An isoleucine on a beta strand is the hub of this site on an M28 family peptidase from Bacteroidota, with two loops of a 126-residue nanobody gathered around it. The structures and binding outcomes here are all predictions, with no measurements behind them.

Target sequence: MKANKESLFQHVKFLTSIYPYRNYKNIESLNKAACYIENEFKKTGLPTSRQQWEAKENIYANIIASYQPEKTNRFIIGAHYDVYKEQPGADDNASSVAGLLELARMLTEHGDKLTYGIDFISFCLEEPPF

Starting nanobody: QVQLQESGGGLVQAGGSLTLSCAVSGLTSGTNLVGWFRQAPGKEREFVAAIILSNGRPYYTDSVKGRFTISRDNAKNTVFLQMNSLKPEDTAVYYCAATRFEFVIRLTSPGEYDYWGQGTQVTVSS

In silico complex, binder last:
Amino acid sequence: MKANKESLFQHVKFLTSIYPYRNYKNIESLNKAACYIENEFKKTGLPTSRQQWEAKENIYANIIASYQPEKTNRFIIGAHYDVYKEQPGADDNASSVAGLLELARMLTEHGDKLTYGIDFISFCLEEPPF
Amino acid sequence: QVQLQESGGGLVQAGGSLTLSCAVSGLTSGTNLVGWFRQAPGKEREFVAAIILSNGRPYYTDSVKGRFTISRDNAKNTVFLQMNSLKPEDTAVYYCAATRFEFVIRLTSPGEYDYWGQGTQVTVSS
């Protein structure tokens, strides 16, 4: 089982190309990232859901894909998709989101039966200033 | 300095209810997981429930699903464990635990949690 380097690159390229930067102020940019991640999880065939909340009249979301959802013993694997301030966020944290998406794809492709379940969660931290 | 303080333990009859609280201070920003573990006499500490503070997503062990509810207050300073339909086998010391994770965590393993409270006794009489 090997990670697909071209898929990893394309995920990072998509996320870092979103403009304006995908920070807590730029809701449309956050939605583009969230929709992208959700669609990539759905392509794996995993049960995929959103967990949404409202803050300062904006709707934020975490995107969740669940492997073996019936298992109580579970790992959480997570990466945030938002950025702090105005930056493309390749290192923090588009590359980790790319890794998250590729892990979900590789696991479902191999169909391994595990004794535990896994939640793949891409977080929006949405840290407004105080 | 992260600090956890449990409260709300006590004696209750089977079929009754009890709410545990965990006051949480000193957590930094990021993905914080707060959980409840319990230890009955002669047994190992076992996972009960956990919540991701930022989004409120709960997790439960099978034996408590439908009976226990984990939640948090709006300020995210307190985590609650509402325990309904209590059984004698729920008798244990209940511990609040917390950790911050960067990428991966096994939420049911006590060794994954960096911070622990002192524990609160729950006793369910028949």

Numbering is sequential along each chain and follows no antibody scheme. The binder's CDR3 pairs its backbone with target Arg74, Gly78 and that isoleucine, Ile76. CDR2 reaches across to target Gln51 and Asp119, while CDR1 meets target Phe123.

## Trial 1: positions 59 and 103

If p.Tyr59Asn and p.Phe103Ile are introduced, the binder is predicted to be a far looser partner. Its Tyr59 normally lies against target Arg74 and Ile76 and hydrogen-bonds to Asp119, while its Phe103 covers target Ile77 and Gly78. The mutant cannot be placed reliably, and we cannot tell which lost ring matters more.

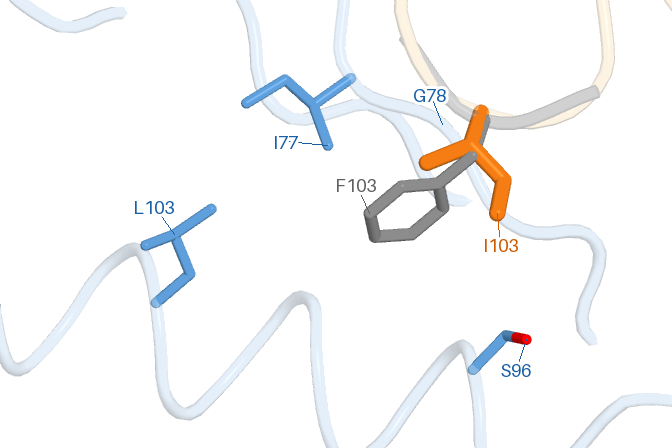
The p.Phe103Ile site, old side chain gray and new orange, with target Ile77 and Gly78 in blue. Here and below, any dashes link polar atoms that lie close in one sampled model; the text goes by what most predictions agree on, which may be fewer bonds.

## Trial 2: position 104

With p.Val104Ile in place, the nanobody is expected to bind better. In CDR3, valine touches target Ile77, whereas isoleucine also reaches Phe75, probably burying more hydrophobic surface with its extra carbon. This becomes the working design.

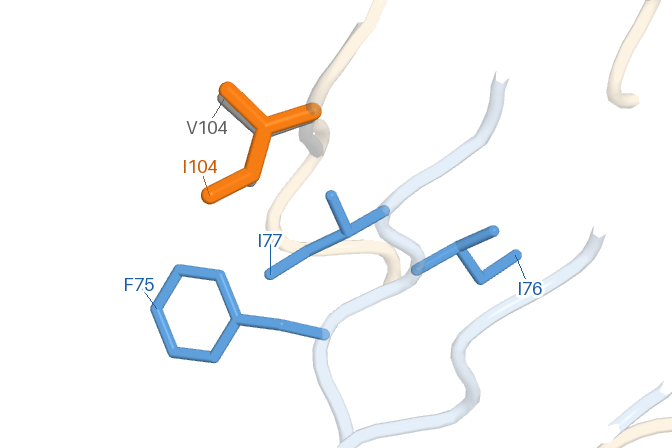
The p.Val104Ile mutation beside target Phe75, Ile76 and Ile77.

## Trial 3: position 105

When p.Ile105Ala is modelled, the complex is destabilized. Alanine keeps the backbone hydrogen bond to target Ile76 but loses the packing against it, suggesting that strand pairing needs side-chain support. Elsewhere, binder Phe103 gains contact with target Gly78, and binder Ile52 leaves target Phe123. Ile105 stays.

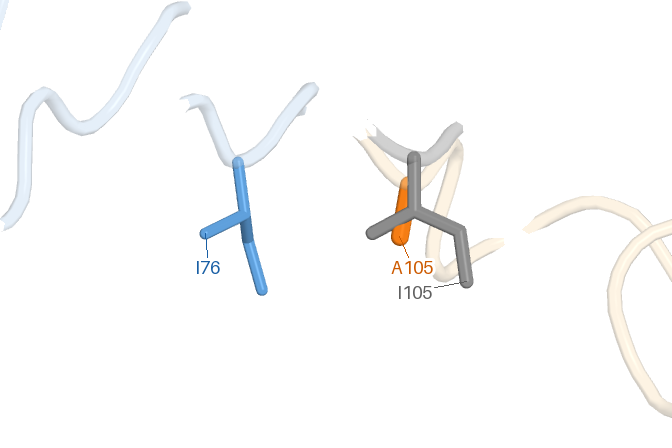
The p.Ile105Ala mutation opposite target Ile76.

## Trial 4: position 104

With p.Ile104Met, predicted binding holds roughly steady. Methionine spans target Phe75 and Ile77 as isoleucine does, so reaching both seems to matter more than branching. The working design keeps isoleucine.

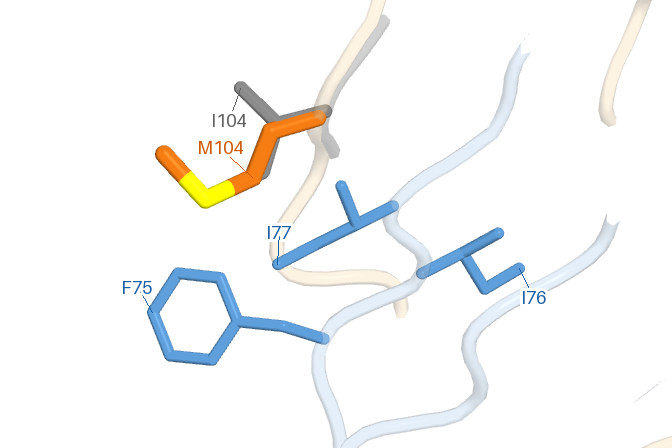
The p.Ile104Met mutation with target Phe75, Ile76 and Ile77.

## Trial 5: position 57

Where p.Arg57Glu is made, computed affinity slips. This CDR2 arginine rests on target Gln51 and Ile64 and forms a salt bridge with Asp119. Glutamate retains only Gln51, adding a hydrogen bond there, and binder Tyr59 stops packing against target Asp119. A carboxylate probably suits that acidic neighbour poorly, and arginine is kept.

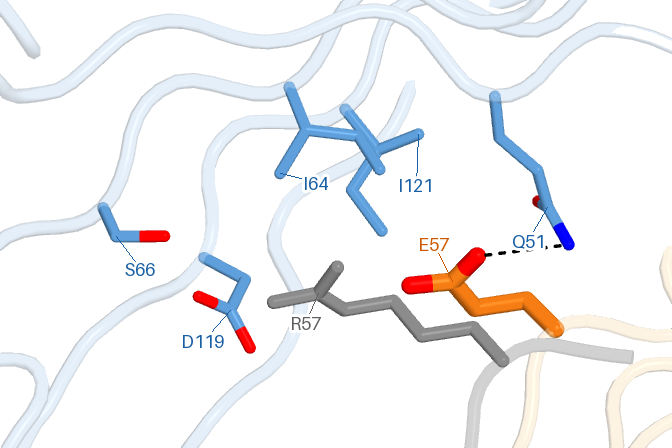
The p.Arg57Glu mutation among target Gln51, Ile64 and Asp119.

## Trial 6: position 30

If p.Gly30Leu is built in, the predicted association is looser. The CDR1 glycine only grazes target Leu125; leucine finds no lasting partner, and binder Ile52 loses target Phe123. Perhaps the loop relies on glycine's backbone freedom. The mutation is dropped.

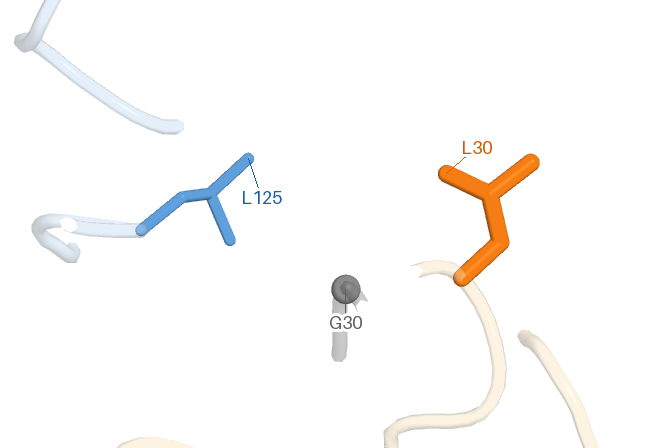
The p.Gly30Leu mutation near target Leu125.

## Trial 7: positions 55 and 59

Carrying p.Asn55Thr and p.Tyr59Val, the nanobody is expected to bind far worse. Binder Asn55 ordinarily hydrogen-bonds through its backbone to target Gln51 and touches Trp53 and Asn62, while the tyrosine spans target Arg74, Ile76 and Asp119. No dependable arrangement emerges for the mutant, so its contacts offer no explanation. Neither mutation is kept.

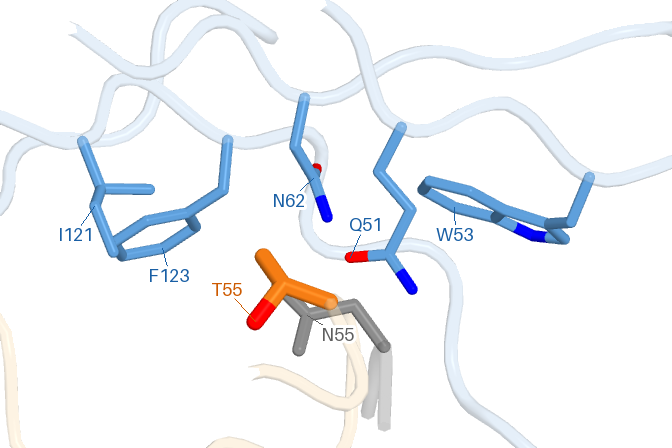
The p.Asn55Thr site with target Gln51, Trp53 and Asn62.

## Trial 8: positions 30 and 108

Modelling p.Gly30Ser with p.Thr108Ile gives a less stable complex. Serine makes no persistent contact, and binder Ile52 again parts from target Phe123. In CDR3, isoleucine touches target Asn73 but lacks the hydroxyl to replace threonine's hydrogen bond. Either change could be responsible, and both are discarded.

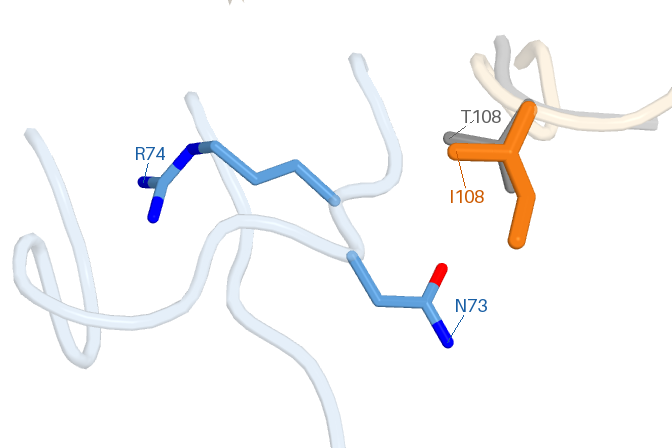
The p.Thr108Ile mutation beside target Asn73 and Arg74.

## Trial 9: position 108

With p.Thr108Asn, predicted binding improves. Threonine's hydrogen bond to target Asn73 gives way to bonds with the backbone of Thr72 and Arg74, while the asparagine rests against Asn73. Its amide can both donate and accept, which plausibly suits the main chain where this loop enters the strand. Asn108 joins the working design.

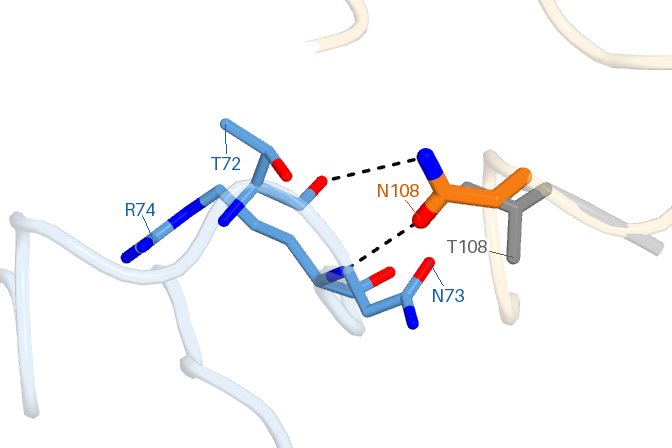
The p.Thr108Asn mutation with target Thr72, Asn73 and Arg74.

## Trial 10: position 31

Once p.Thr31Ile is made, modelled affinity falls. This CDR1 residue exchanges target Phe123 for Phe130, and binder Leu107 loses its contact with target Ile76. The larger side chain may shift how the whole nanobody sits. Threonine remains.

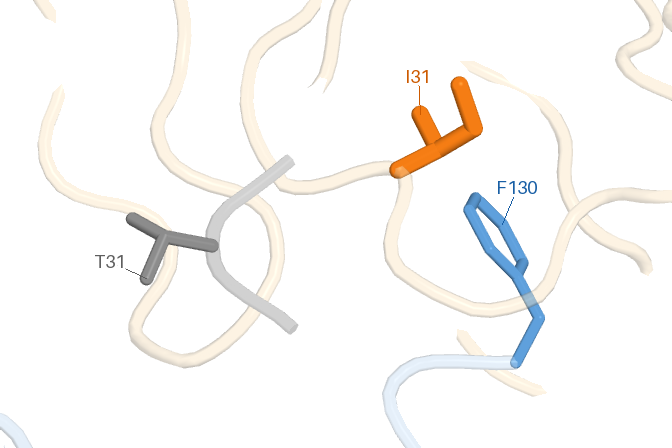
The p.Thr31Ile mutation near target Phe130, with the old binder superposed on the new pose.

## Trial 11: positions 54 and 59

If p.Ser54Ile and p.Tyr59Arg go in together, a much looser complex is predicted. Isoleucine reaches target Phe130, where serine had no regular partner. Arginine forms a salt bridge with target Asp119, but gives up tyrosine's packing and brings positive charge close to target Arg74, a likely penalty.

Other contacts rearrange: binder Leu53 replaces Ile52 on target Phe123, and binder Asn55 releases target Gln51 as binder Arg57 bonds to it. The working design is unchanged.

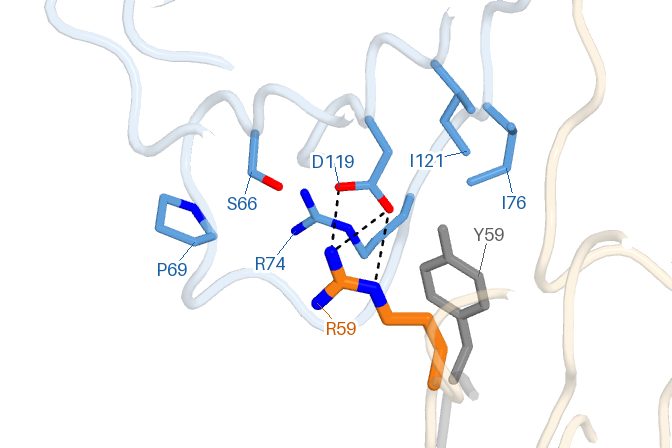
The p.Tyr59Arg mutation among target Arg74, Ile76 and Asp119.

## Trial 12: positions 31 and 104

With p.Thr31Leu and p.Ile104Met in place, binding is expected to be worse. Methionine still covers target Phe75 and Ile77, but leucine loses threonine's hold on target Phe123. Binder Ile52 and Phe101 also leave that ring, and binder Leu107 leaves target Ile76. Since methionine alone was neutral earlier, leucine is the likelier cause. Neither is retained.

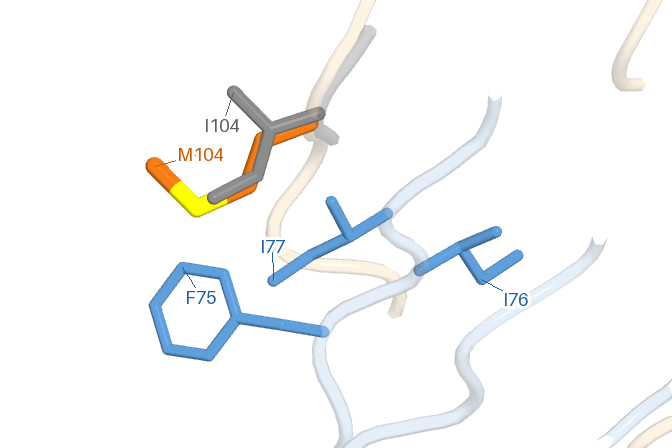
The p.Ile104Met mutation against target Phe75, Ile76 and Ile77.

## Trial 13: positions 59 and 103

When p.Tyr59Leu and p.Phe103Gln are modelled, the complex is strongly destabilized. The nanobody docks differently: leucine sits on target Phe123, away from tyrosine's partners, and glutamine abandons the pairing with target Gly78 to bond with Asp91 and Asn93. These contacts apparently cannot replace the original ones, and both aromatics stay.

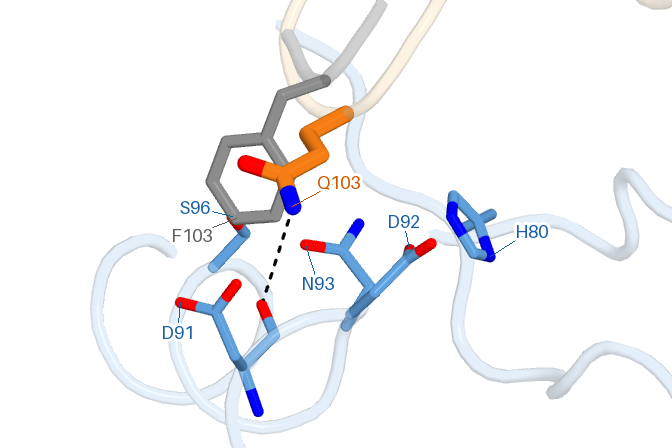
The p.Phe103Gln mutation near target Asp91 and Asn93, with the old binder superposed on the new pose.

## Trial 14: positions 106 and 107

With p.Arg106Leu and p.Leu107Val, computed binding is essentially preserved. The new leucine keeps target Phe75 and adds Tyr116. Valine stops packing against target Arg74 but retains the backbone bond to it and the contact with Ile76. The strand pairing seems tolerant here, although opposing effects could cancel. The pair is not adopted.

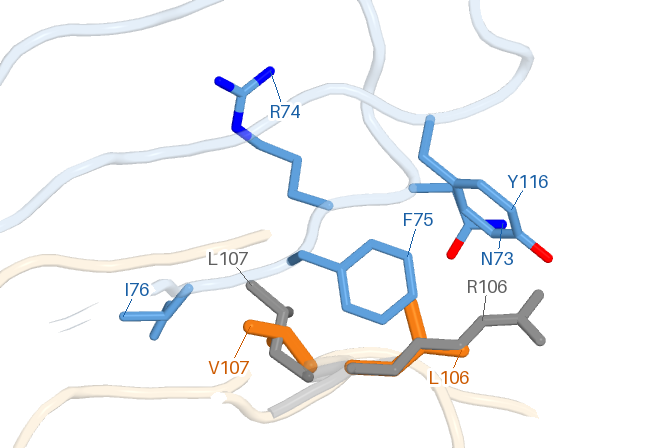
The p.Arg106Leu and p.Leu107Val mutations with target Arg74, Phe75, Ile76 and Tyr116.

## Trial 15: positions 56 and 108

Where p.Gly56His and p.Asn108Gly are made, predicted affinity drops. Histidine merely brushes target Gln51, as glycine did. Removing the asparagine forfeits its bonds to the backbone of target Thr72 and Arg74, probably the larger cost, even though binder Asp62 gains a hydrogen bond to that threonine. The working design stands.

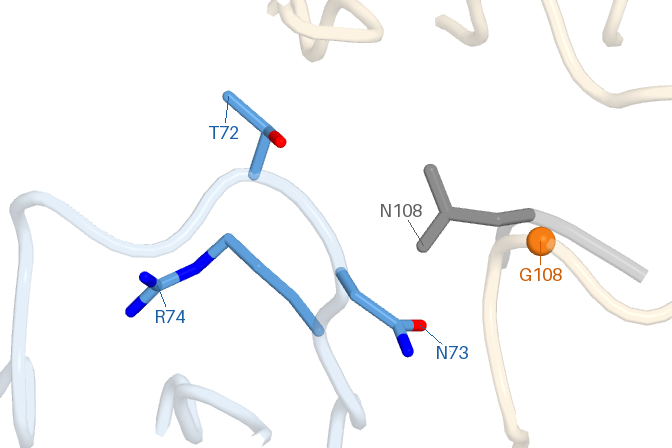
The p.Asn108Gly mutation beside target Thr72, Asn73 and Arg74.

## Trial 16: positions 55 and 106

If p.Asn55Lys and p.Arg106His are introduced, the binder is predicted to be a tighter partner. Lysine keeps the backbone bond to target Gln51, trading asparagine's other contacts with Gln51 and Asn62 for packing against Trp53 and a salt bridge with Glu127. Histidine stays on target Phe75 and adds a hydrogen bond to Asn73. Either could supply the gain, and both are carried forward.

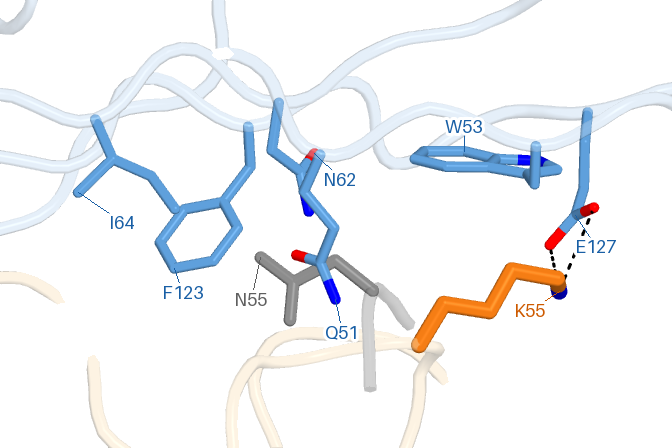
The p.Asn55Lys mutation among target Gln51, Trp53 and Glu127.

## The resulting design

The best design combines p.Asn55Lys, p.Val104Ile, p.Arg106His and p.Thr108Asn. It is predicted to bind far better than the starting nanobody, with moderate confidence in the modelled interface.

Final sequence: QVQLQESGGGLVQAGGSLTLSCAVSGLTSGTNLVGWFRQAPGKEREFVAAIILSKGRPYYTDSVKGRFTISRDNAKNTVFLQMNSLKPEDTAVYYCAATRFEFIIHLNSPGEYDYWGQGTQVTVSS

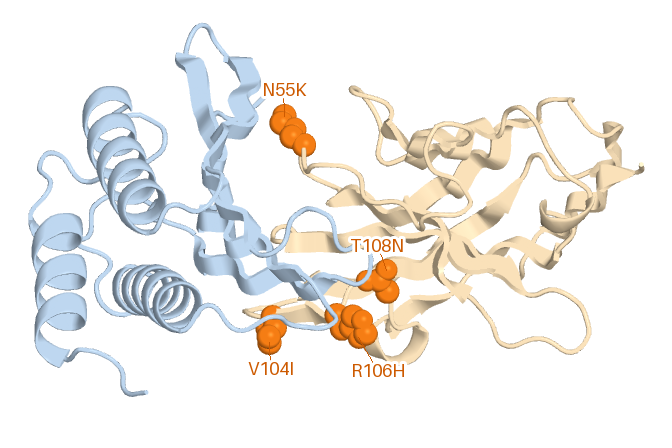
The final complex, target pale blue and binder pale orange, with side chains that differ from the start as orange spheres.

The predictions favor a CDR3 whose backbone at 103, 105 and 107 pairs with target Gly78, Ile76 and Arg74, supported by hydrophobic side chains. Binder position 105 does better with isoleucine than alanine, and 104 with isoleucine or methionine, which reach both target Phe75 and Ile77. At binder 108, they favor an asparagine that bonds to the target's backbone.

In CDR2, they favor Arg57 opposite target Asp119, with Tyr59 packed alongside. Binder Lys55 and His106 are supported only as a pair. Every variant lacking Tyr59 fares far worse, though each carries a second mutation, and binder Phe103 is only ever replaced together with it, so keeping both rings is the cautious reading. The changes to avoid in the binder are an acid at 57, the loss of hydrogen bonding at 108, and larger hydrophobic residues at 30 or 31, which coincide with lost contacts on target Phe123.